# Mutating a minibinder against a Roseivirga TonB C-terminal domain protein

The surface covered by the binder consisted of an extended loop and the neighbouring strands of the target, a TonB C-terminal domain-containing protein from Roseivirga. All structures and binding outcomes described here were computed rather than measured.

Target sequence: MKKLSLLLVIVLFASCGEEDLYIKPDGSDIQAAGIVSDDKSSSDQVFLMTEESPEFPGGMSNYNKFLRENLKYPEEAKNLGIEGNVYISFIVQETGELSDFEVVRSVGGGCDEEALRVLMDSPNWTPGKQGGKTVKTRMQIRTVFRL

Starting binder: ERRYRFPNSENIRQQFEQFFRRLEQAIQGNEEARRELEEIKRLVEKLLREEYSREELRRLRELLREIYNSSKDKFSPSLQNMIQQFLQFLPFLQ

The 94-residue binder met the target through its first and fourth helices and its N-terminal loop. Binder Phe16, Phe19, Met82 and Phe86 gathered around target Met49, while Phe89 and Phe92 reached the strands. Each variant was made from the running best and compared with it. All mutations were in the binder.

(1) N11Q and Q85M raised predicted affinity and were carried forward. In the first helix, Gln11 lay against target Gln45 as Asn11 had. In the fourth, Met85 gave up glutamine's hydrogen bonds to target Thr50 and packed against Met49, Thr50 and Ser53. A nonpolar side chain may have suited this spot, although the pose shifted and neither mutation was tested alone.

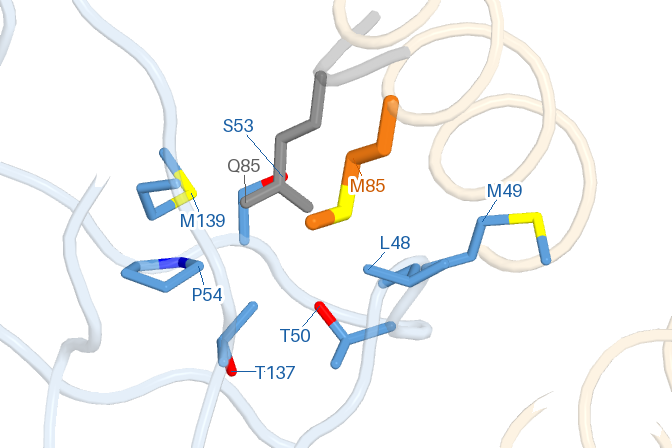
Q85M beside target Met49, Thr50 and Ser53, with the old side chain gray, the new one orange and target residues blue. These views use one predicted model apiece and draw its polar contacts as dashes; the text counts only contacts that most of the models share.

(2) With Y4L, R5V and Q15S, the variant scored far below the running best and had no reliable pose. Tyr4 had touched target Ser89 and Val104, whereas Arg5 had no steady partner. Gln15 had hydrogen-bonded to the backbone of target Val46 and Leu48. Serine was probably too short to do so, but its share of the loss was unresolved.

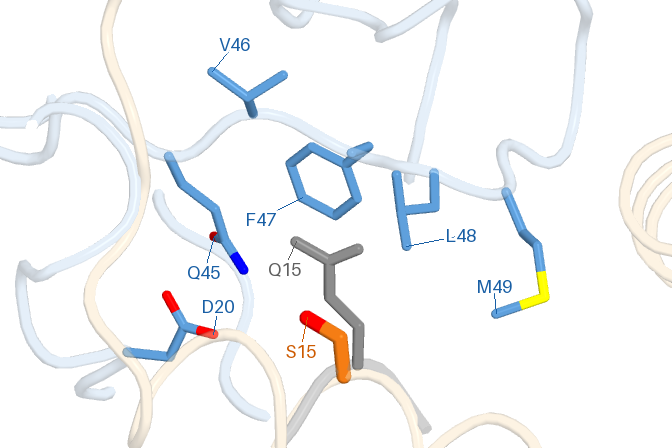
Q15S near target Val46, Phe47 and Leu48, overlaid on the earlier pose.

(3) Q88F alone lowered predicted affinity sharply, leaving no credible complex. Gln88, in the fourth helix, had only grazed target Gln140. So light a contact did not explain the loss, though a rigid aromatic ring may have fitted this polar edge poorly.

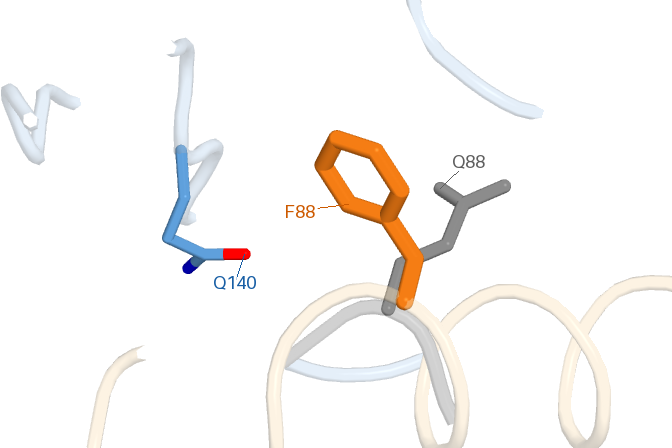
Q88F beside target Gln140, modelled on the earlier pose.

(4) The variant carrying R2E and F92Y was expected to be a much weaker binder and could not be placed with confidence. Arg2 had formed a salt bridge with target Glu102, which a glutamate would tend to repel. Phe92 had rested against target Tyr87, Gln140 and Ile141, where tyrosine would add a hydroxyl. The two effects were not separated.

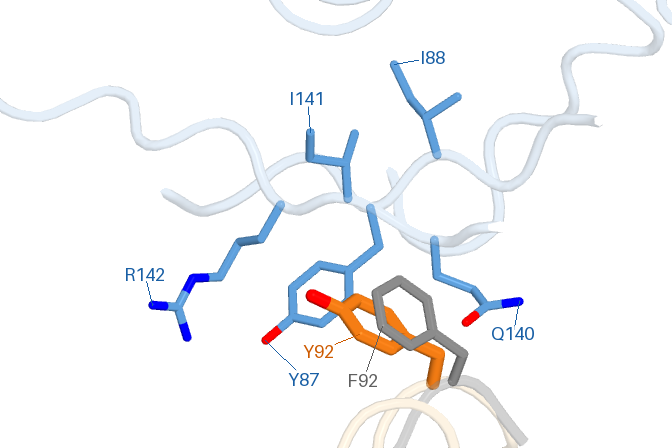
F92Y among target Tyr87, Gln140 and Ile141, overlaid on the earlier pose.

(5) S78G scored above the running best and was kept. Ser78, in the fourth helix, had pressed against target Glu51, while glycine only brushed Thr50 and Glu51. The pose shifted, suggesting that removing the side chain let the helix settle more comfortably against the target loop.

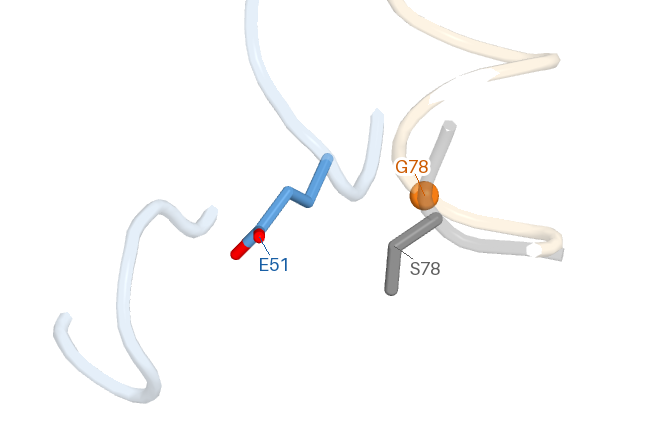
S78G next to target Glu51.

(6) Predicted affinity fell steeply with S9P, R22F and N81T, and no dependable pose emerged. Ser9 had made no steady contact, but proline could have disturbed the first helix. Phenylalanine could not reproduce the salt bridge from Arg22 to target Glu51. Threonine might also have missed the hydrogen bonds that Asn81 made to target Ser53 and the Thr50 backbone.

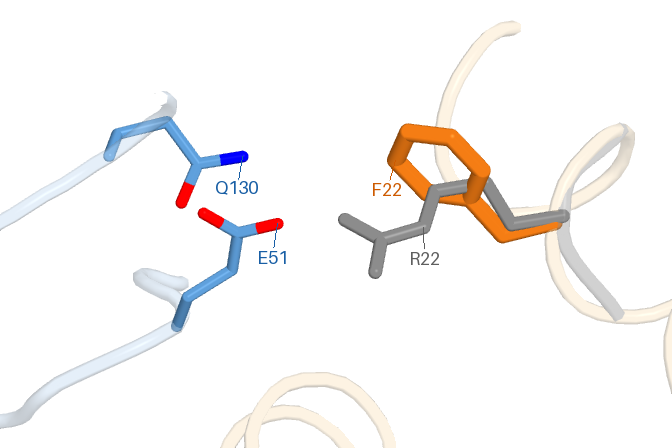
R22F near target Glu51 and Gln130, set on the earlier pose.

(7) F16N, R22H and F86W together scored far lower, with the binder's placement uncertain. Phe16 and Phe86 had both packed against target Met49; asparagine brought polarity to that cluster and tryptophan extra bulk. Histidine, shorter and mostly uncharged, was a poor substitute for the arginine paired with target Glu51. Any of the three could have contributed.

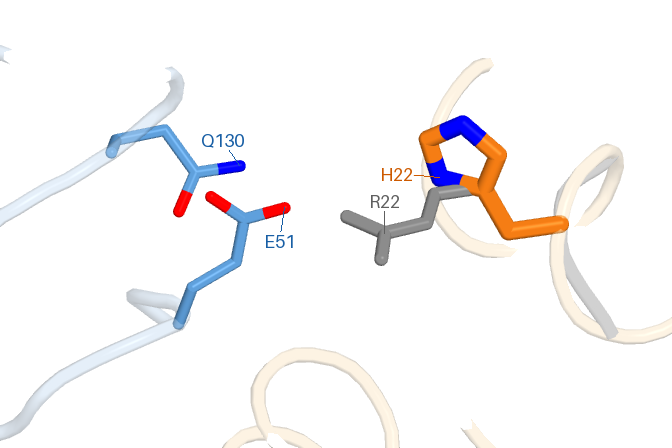
R22H near target Glu51 and Gln130, overlaid on the earlier pose.

(8) Y4F with G78A was expected to give a weaker binder. The pose moved, and Phe4 in the N-terminal loop lacked the contact that Tyr4 had with target Val104. Ala78 restored packing against target Glu51. This agreed with a preference for glycine there, although the loop mutation could also have been responsible.

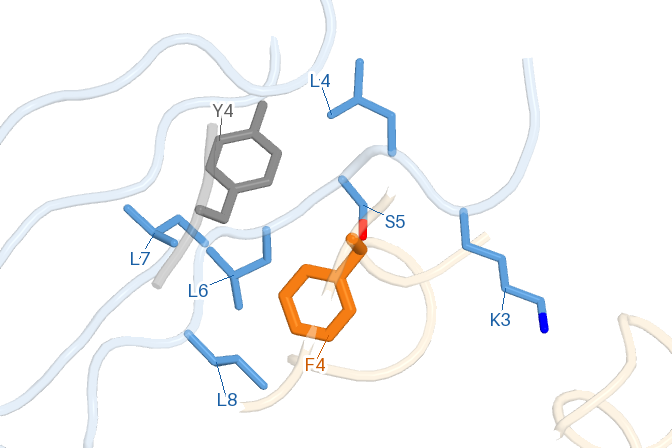
Y4F near target Lys3 through Leu8, with the old binder laid onto the new pose.

(9) Y4R, R5N and F6L, all in the N-terminal loop, caused a large fall in predicted affinity and yielded no trustworthy pose. Tyr4 had contacted target Val104 and Phe6 target Leu48, while Arg5 had no regular partner. Losing both aromatic rings may have removed nonpolar packing or changed the loop's shape.

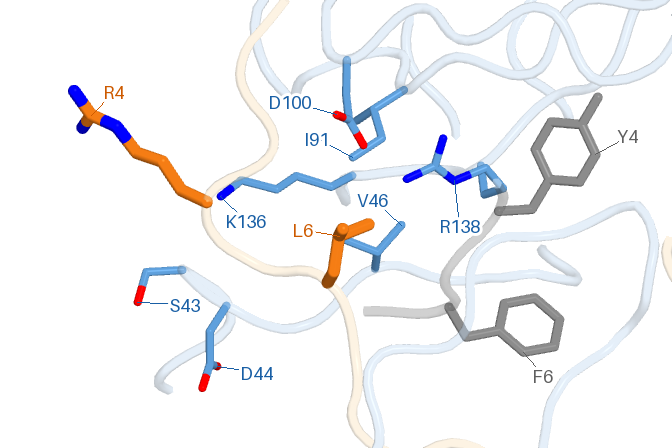
Y4R and F6L near target Asp44, Val46 and Arg138, modelled on the earlier pose.

(10) P7E left predicted affinity about the same and was not kept. Neither proline nor glutamate at this loop position touched the target consistently. The pose shifted and binder Tyr4 lost target Val104, which suggested that this contact mattered little.

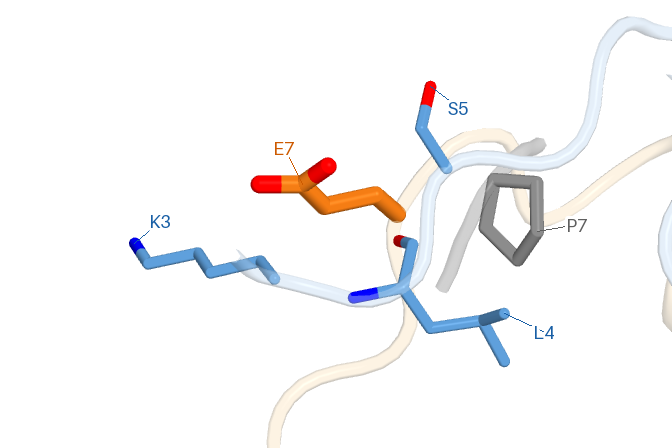
P7E near target Lys3, Leu4 and Ser5, with the old binder laid onto the new pose.

(11) With N30D, P91E and F92M, predicted affinity rose, and the variant became the running best. Loop residue 30 had no steady target contact before or after. Pro91 had made a backbone hydrogen bond to target Arg105, whereas Glu91 formed a salt bridge with Arg142. Met92 kept phenylalanine's contacts with target Tyr87, Val104 and Gln140, lost Ile141, and bonded to Arg105 through its own backbone. As the pose shifted, binder Asn81 gained a hydrogen bond to the target Glu51 backbone and Tyr4 left Val104. Charge pairing and a flexible side chain plausibly helped, but neither was isolated.

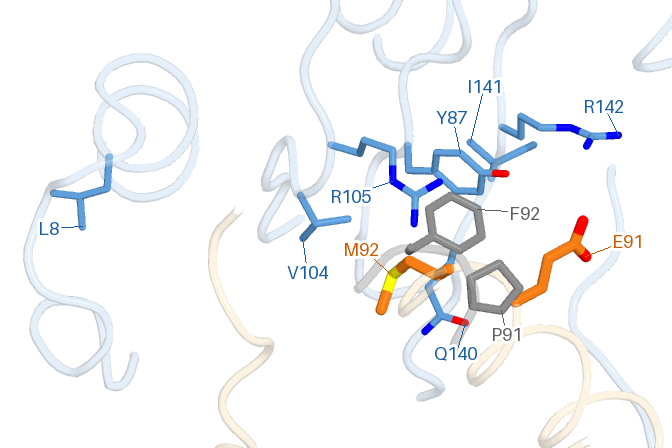
F92M and P91E among target Tyr87, Val104, Arg105, Gln140 and Arg142.

(12) F86Y scored far below the new running best and gave no reliable complex. Phe86 had packed against target Met49 from the fourth helix. Because only a hydroxyl was added, the site appeared intolerant of extra bulk or polarity.

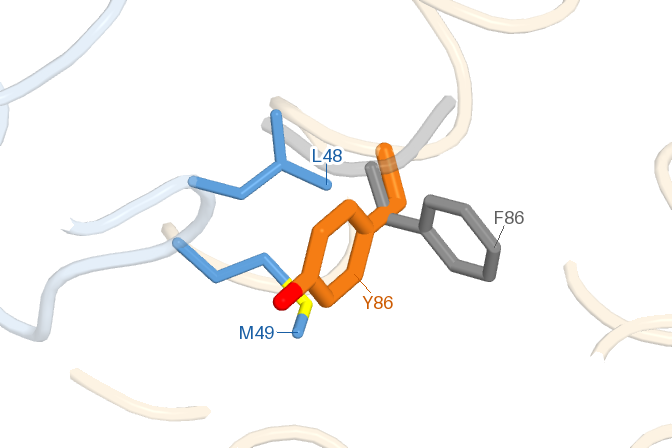
F86Y beside target Leu48 and Met49, set on the earlier pose.

(13) M85Q, M92Y and Q94W lowered predicted affinity. Gln85 recovered its hydrogen bonds to target Thr50. Tyr92 gained target Ile141 but lost Val104 and the backbone bond to Arg105, while the terminal Trp94 retained its own backbone bond to Arg105. The salt bridge between binder Glu91 and target Arg142 also disappeared, so losses along the strands may have outweighed the restored hydrogen bonds.

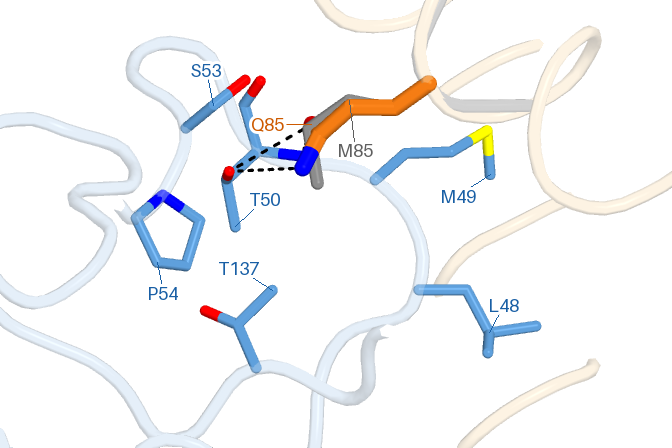
M85Q near target Met49, Thr50 and Ser53, with the old binder laid onto the new pose.

(14) M82I was expected to make a weaker binder. Isoleucine touched the same target residues as methionine, namely Met49, Thr50 and Glu51, so the contacts alone did not explain the decline. The shifted pose suggested that a shorter, branched side chain fitted the loop less well.

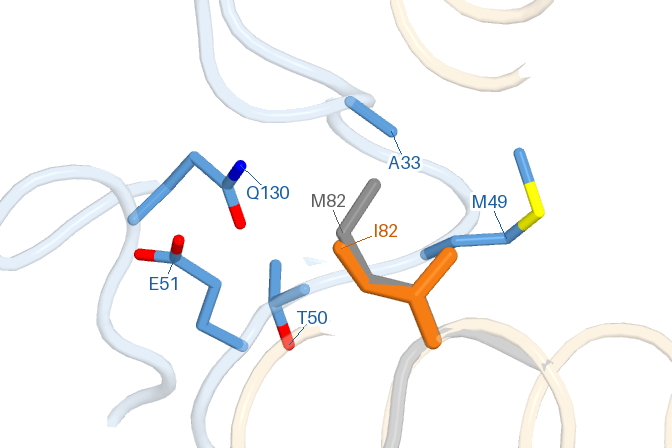
M82I against target Met49, Thr50 and Glu51, with the old binder laid onto the new pose.

(15) The combination of G78E, M85Q and E91K scored below the running best. Glu78 lay against target Glu51, and Lys91 replaced the salt bridge to target Arg142 with a like-charge approach, so both could have introduced repulsion. Gln85 again hydrogen-bonded to target Thr50, but binder Asn81 lost its packing against Glu51 and its bond to Ser53.

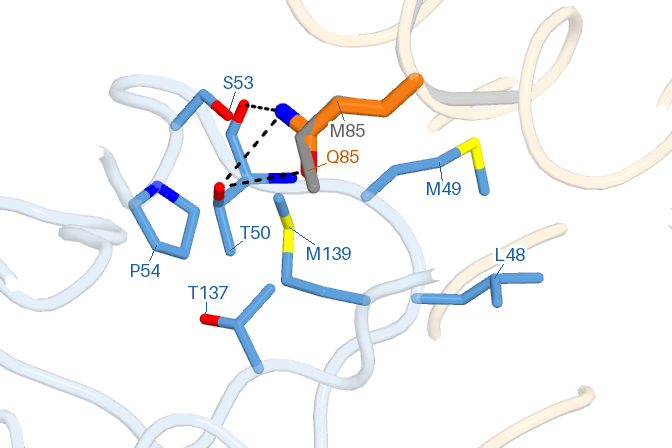
M85Q beside target Met49, Thr50 and Ser53.

(16) Predicted affinity dropped greatly with F16D, M82G and M85H, and no convincing pose remained. All three original residues had contacted target Met49, with Phe16 also covering Leu48. Adding a charge, removing a side chain and inserting a polar ring probably dismantled this nonpolar cluster.

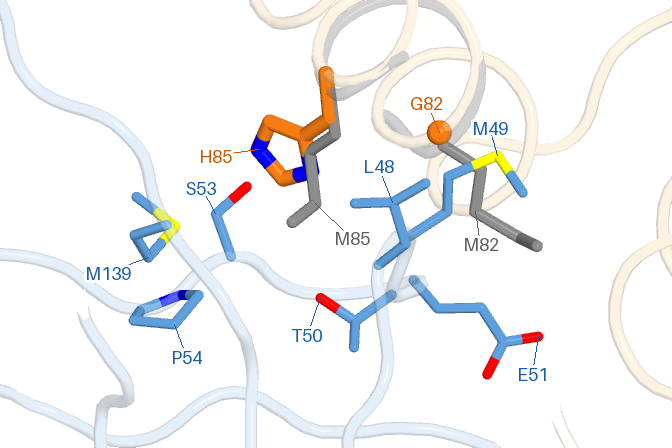
M85H and M82G around target Met49, Thr50 and Glu51, overlaid on the earlier pose.

(17) F86Y paired with L93R was expected to bind far more weakly, and its pose was unresolved. Leu93 had made only glancing contact with target Arg105, which an arginine might repel. However, F86Y beside target Met49 had produced a large loss by itself, so little could be concluded about position 93.

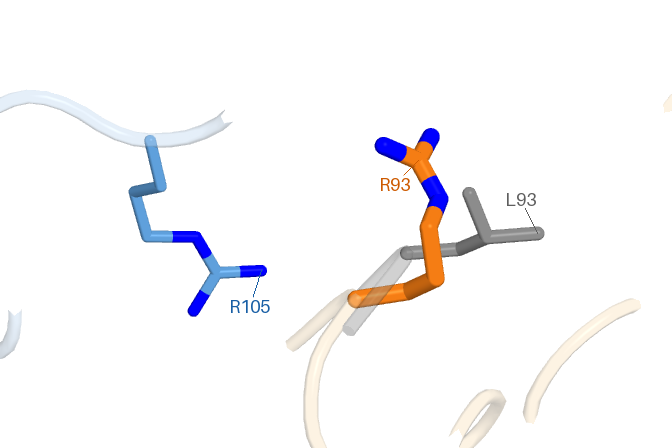
L93R beside target Arg105, modelled on the earlier pose.

(18) M82S scored far lower and produced no dependable pose. Met82 had spanned target Met49, Thr50 and Glu51, a stretch that small, polar serine was unlikely to cover. Together with the milder loss for isoleucine, this implied a need for both length and nonpolar character.

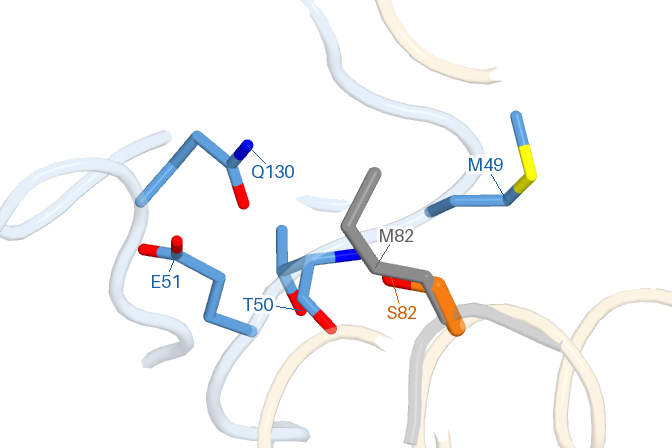
M82S near target Met49, Thr50 and Glu51, set on the earlier pose.

Variant 11 was the best design overall. It carried N11Q, N30D, S78G, Q85M, P91E and F92M, scored far above the starting binder, and had a confidently predicted interface.

Final binder: ERRYRFPNSEQIRQQFEQFFRRLEQAIQGDEEARRELEEIKRLVEKLLREEYSREELRRLRELLREIYNSSKDKFSPGLQNMIQMFLQFLEMLQ

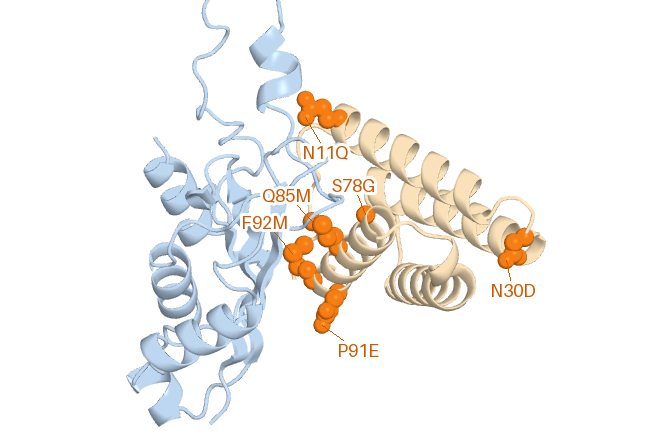
The final complex, with the target pale blue, the binder pale orange and side chains differing from the start as orange spheres.

The predictions favored a closely fitted nonpolar cluster around target Leu48 and Met49, supplied by binder Phe16, Phe19, Met82, Met85, Phe86 and Phe89. Single mutations supported unbranched methionine at 82, phenylalanine at 86 and glycine at neighbouring 78. Methionine outscored glutamine at 85 despite the lost hydrogen bonds, though always alongside other mutations.

Polar residues bordered this cluster in the favored design. Binder Gln15 and Asn81 hydrogen-bonded to the target loop's backbone, Arg22 paired with target Glu51, and Glu91 with target Arg142, while Met92 lay across the strands. Their individual contributions remained untested. The predictions argued most directly against isoleucine or serine at 82, tyrosine at 86 and phenylalanine at 88, and more tentatively against placing like charges beside target Glu51, Glu102 or Arg142.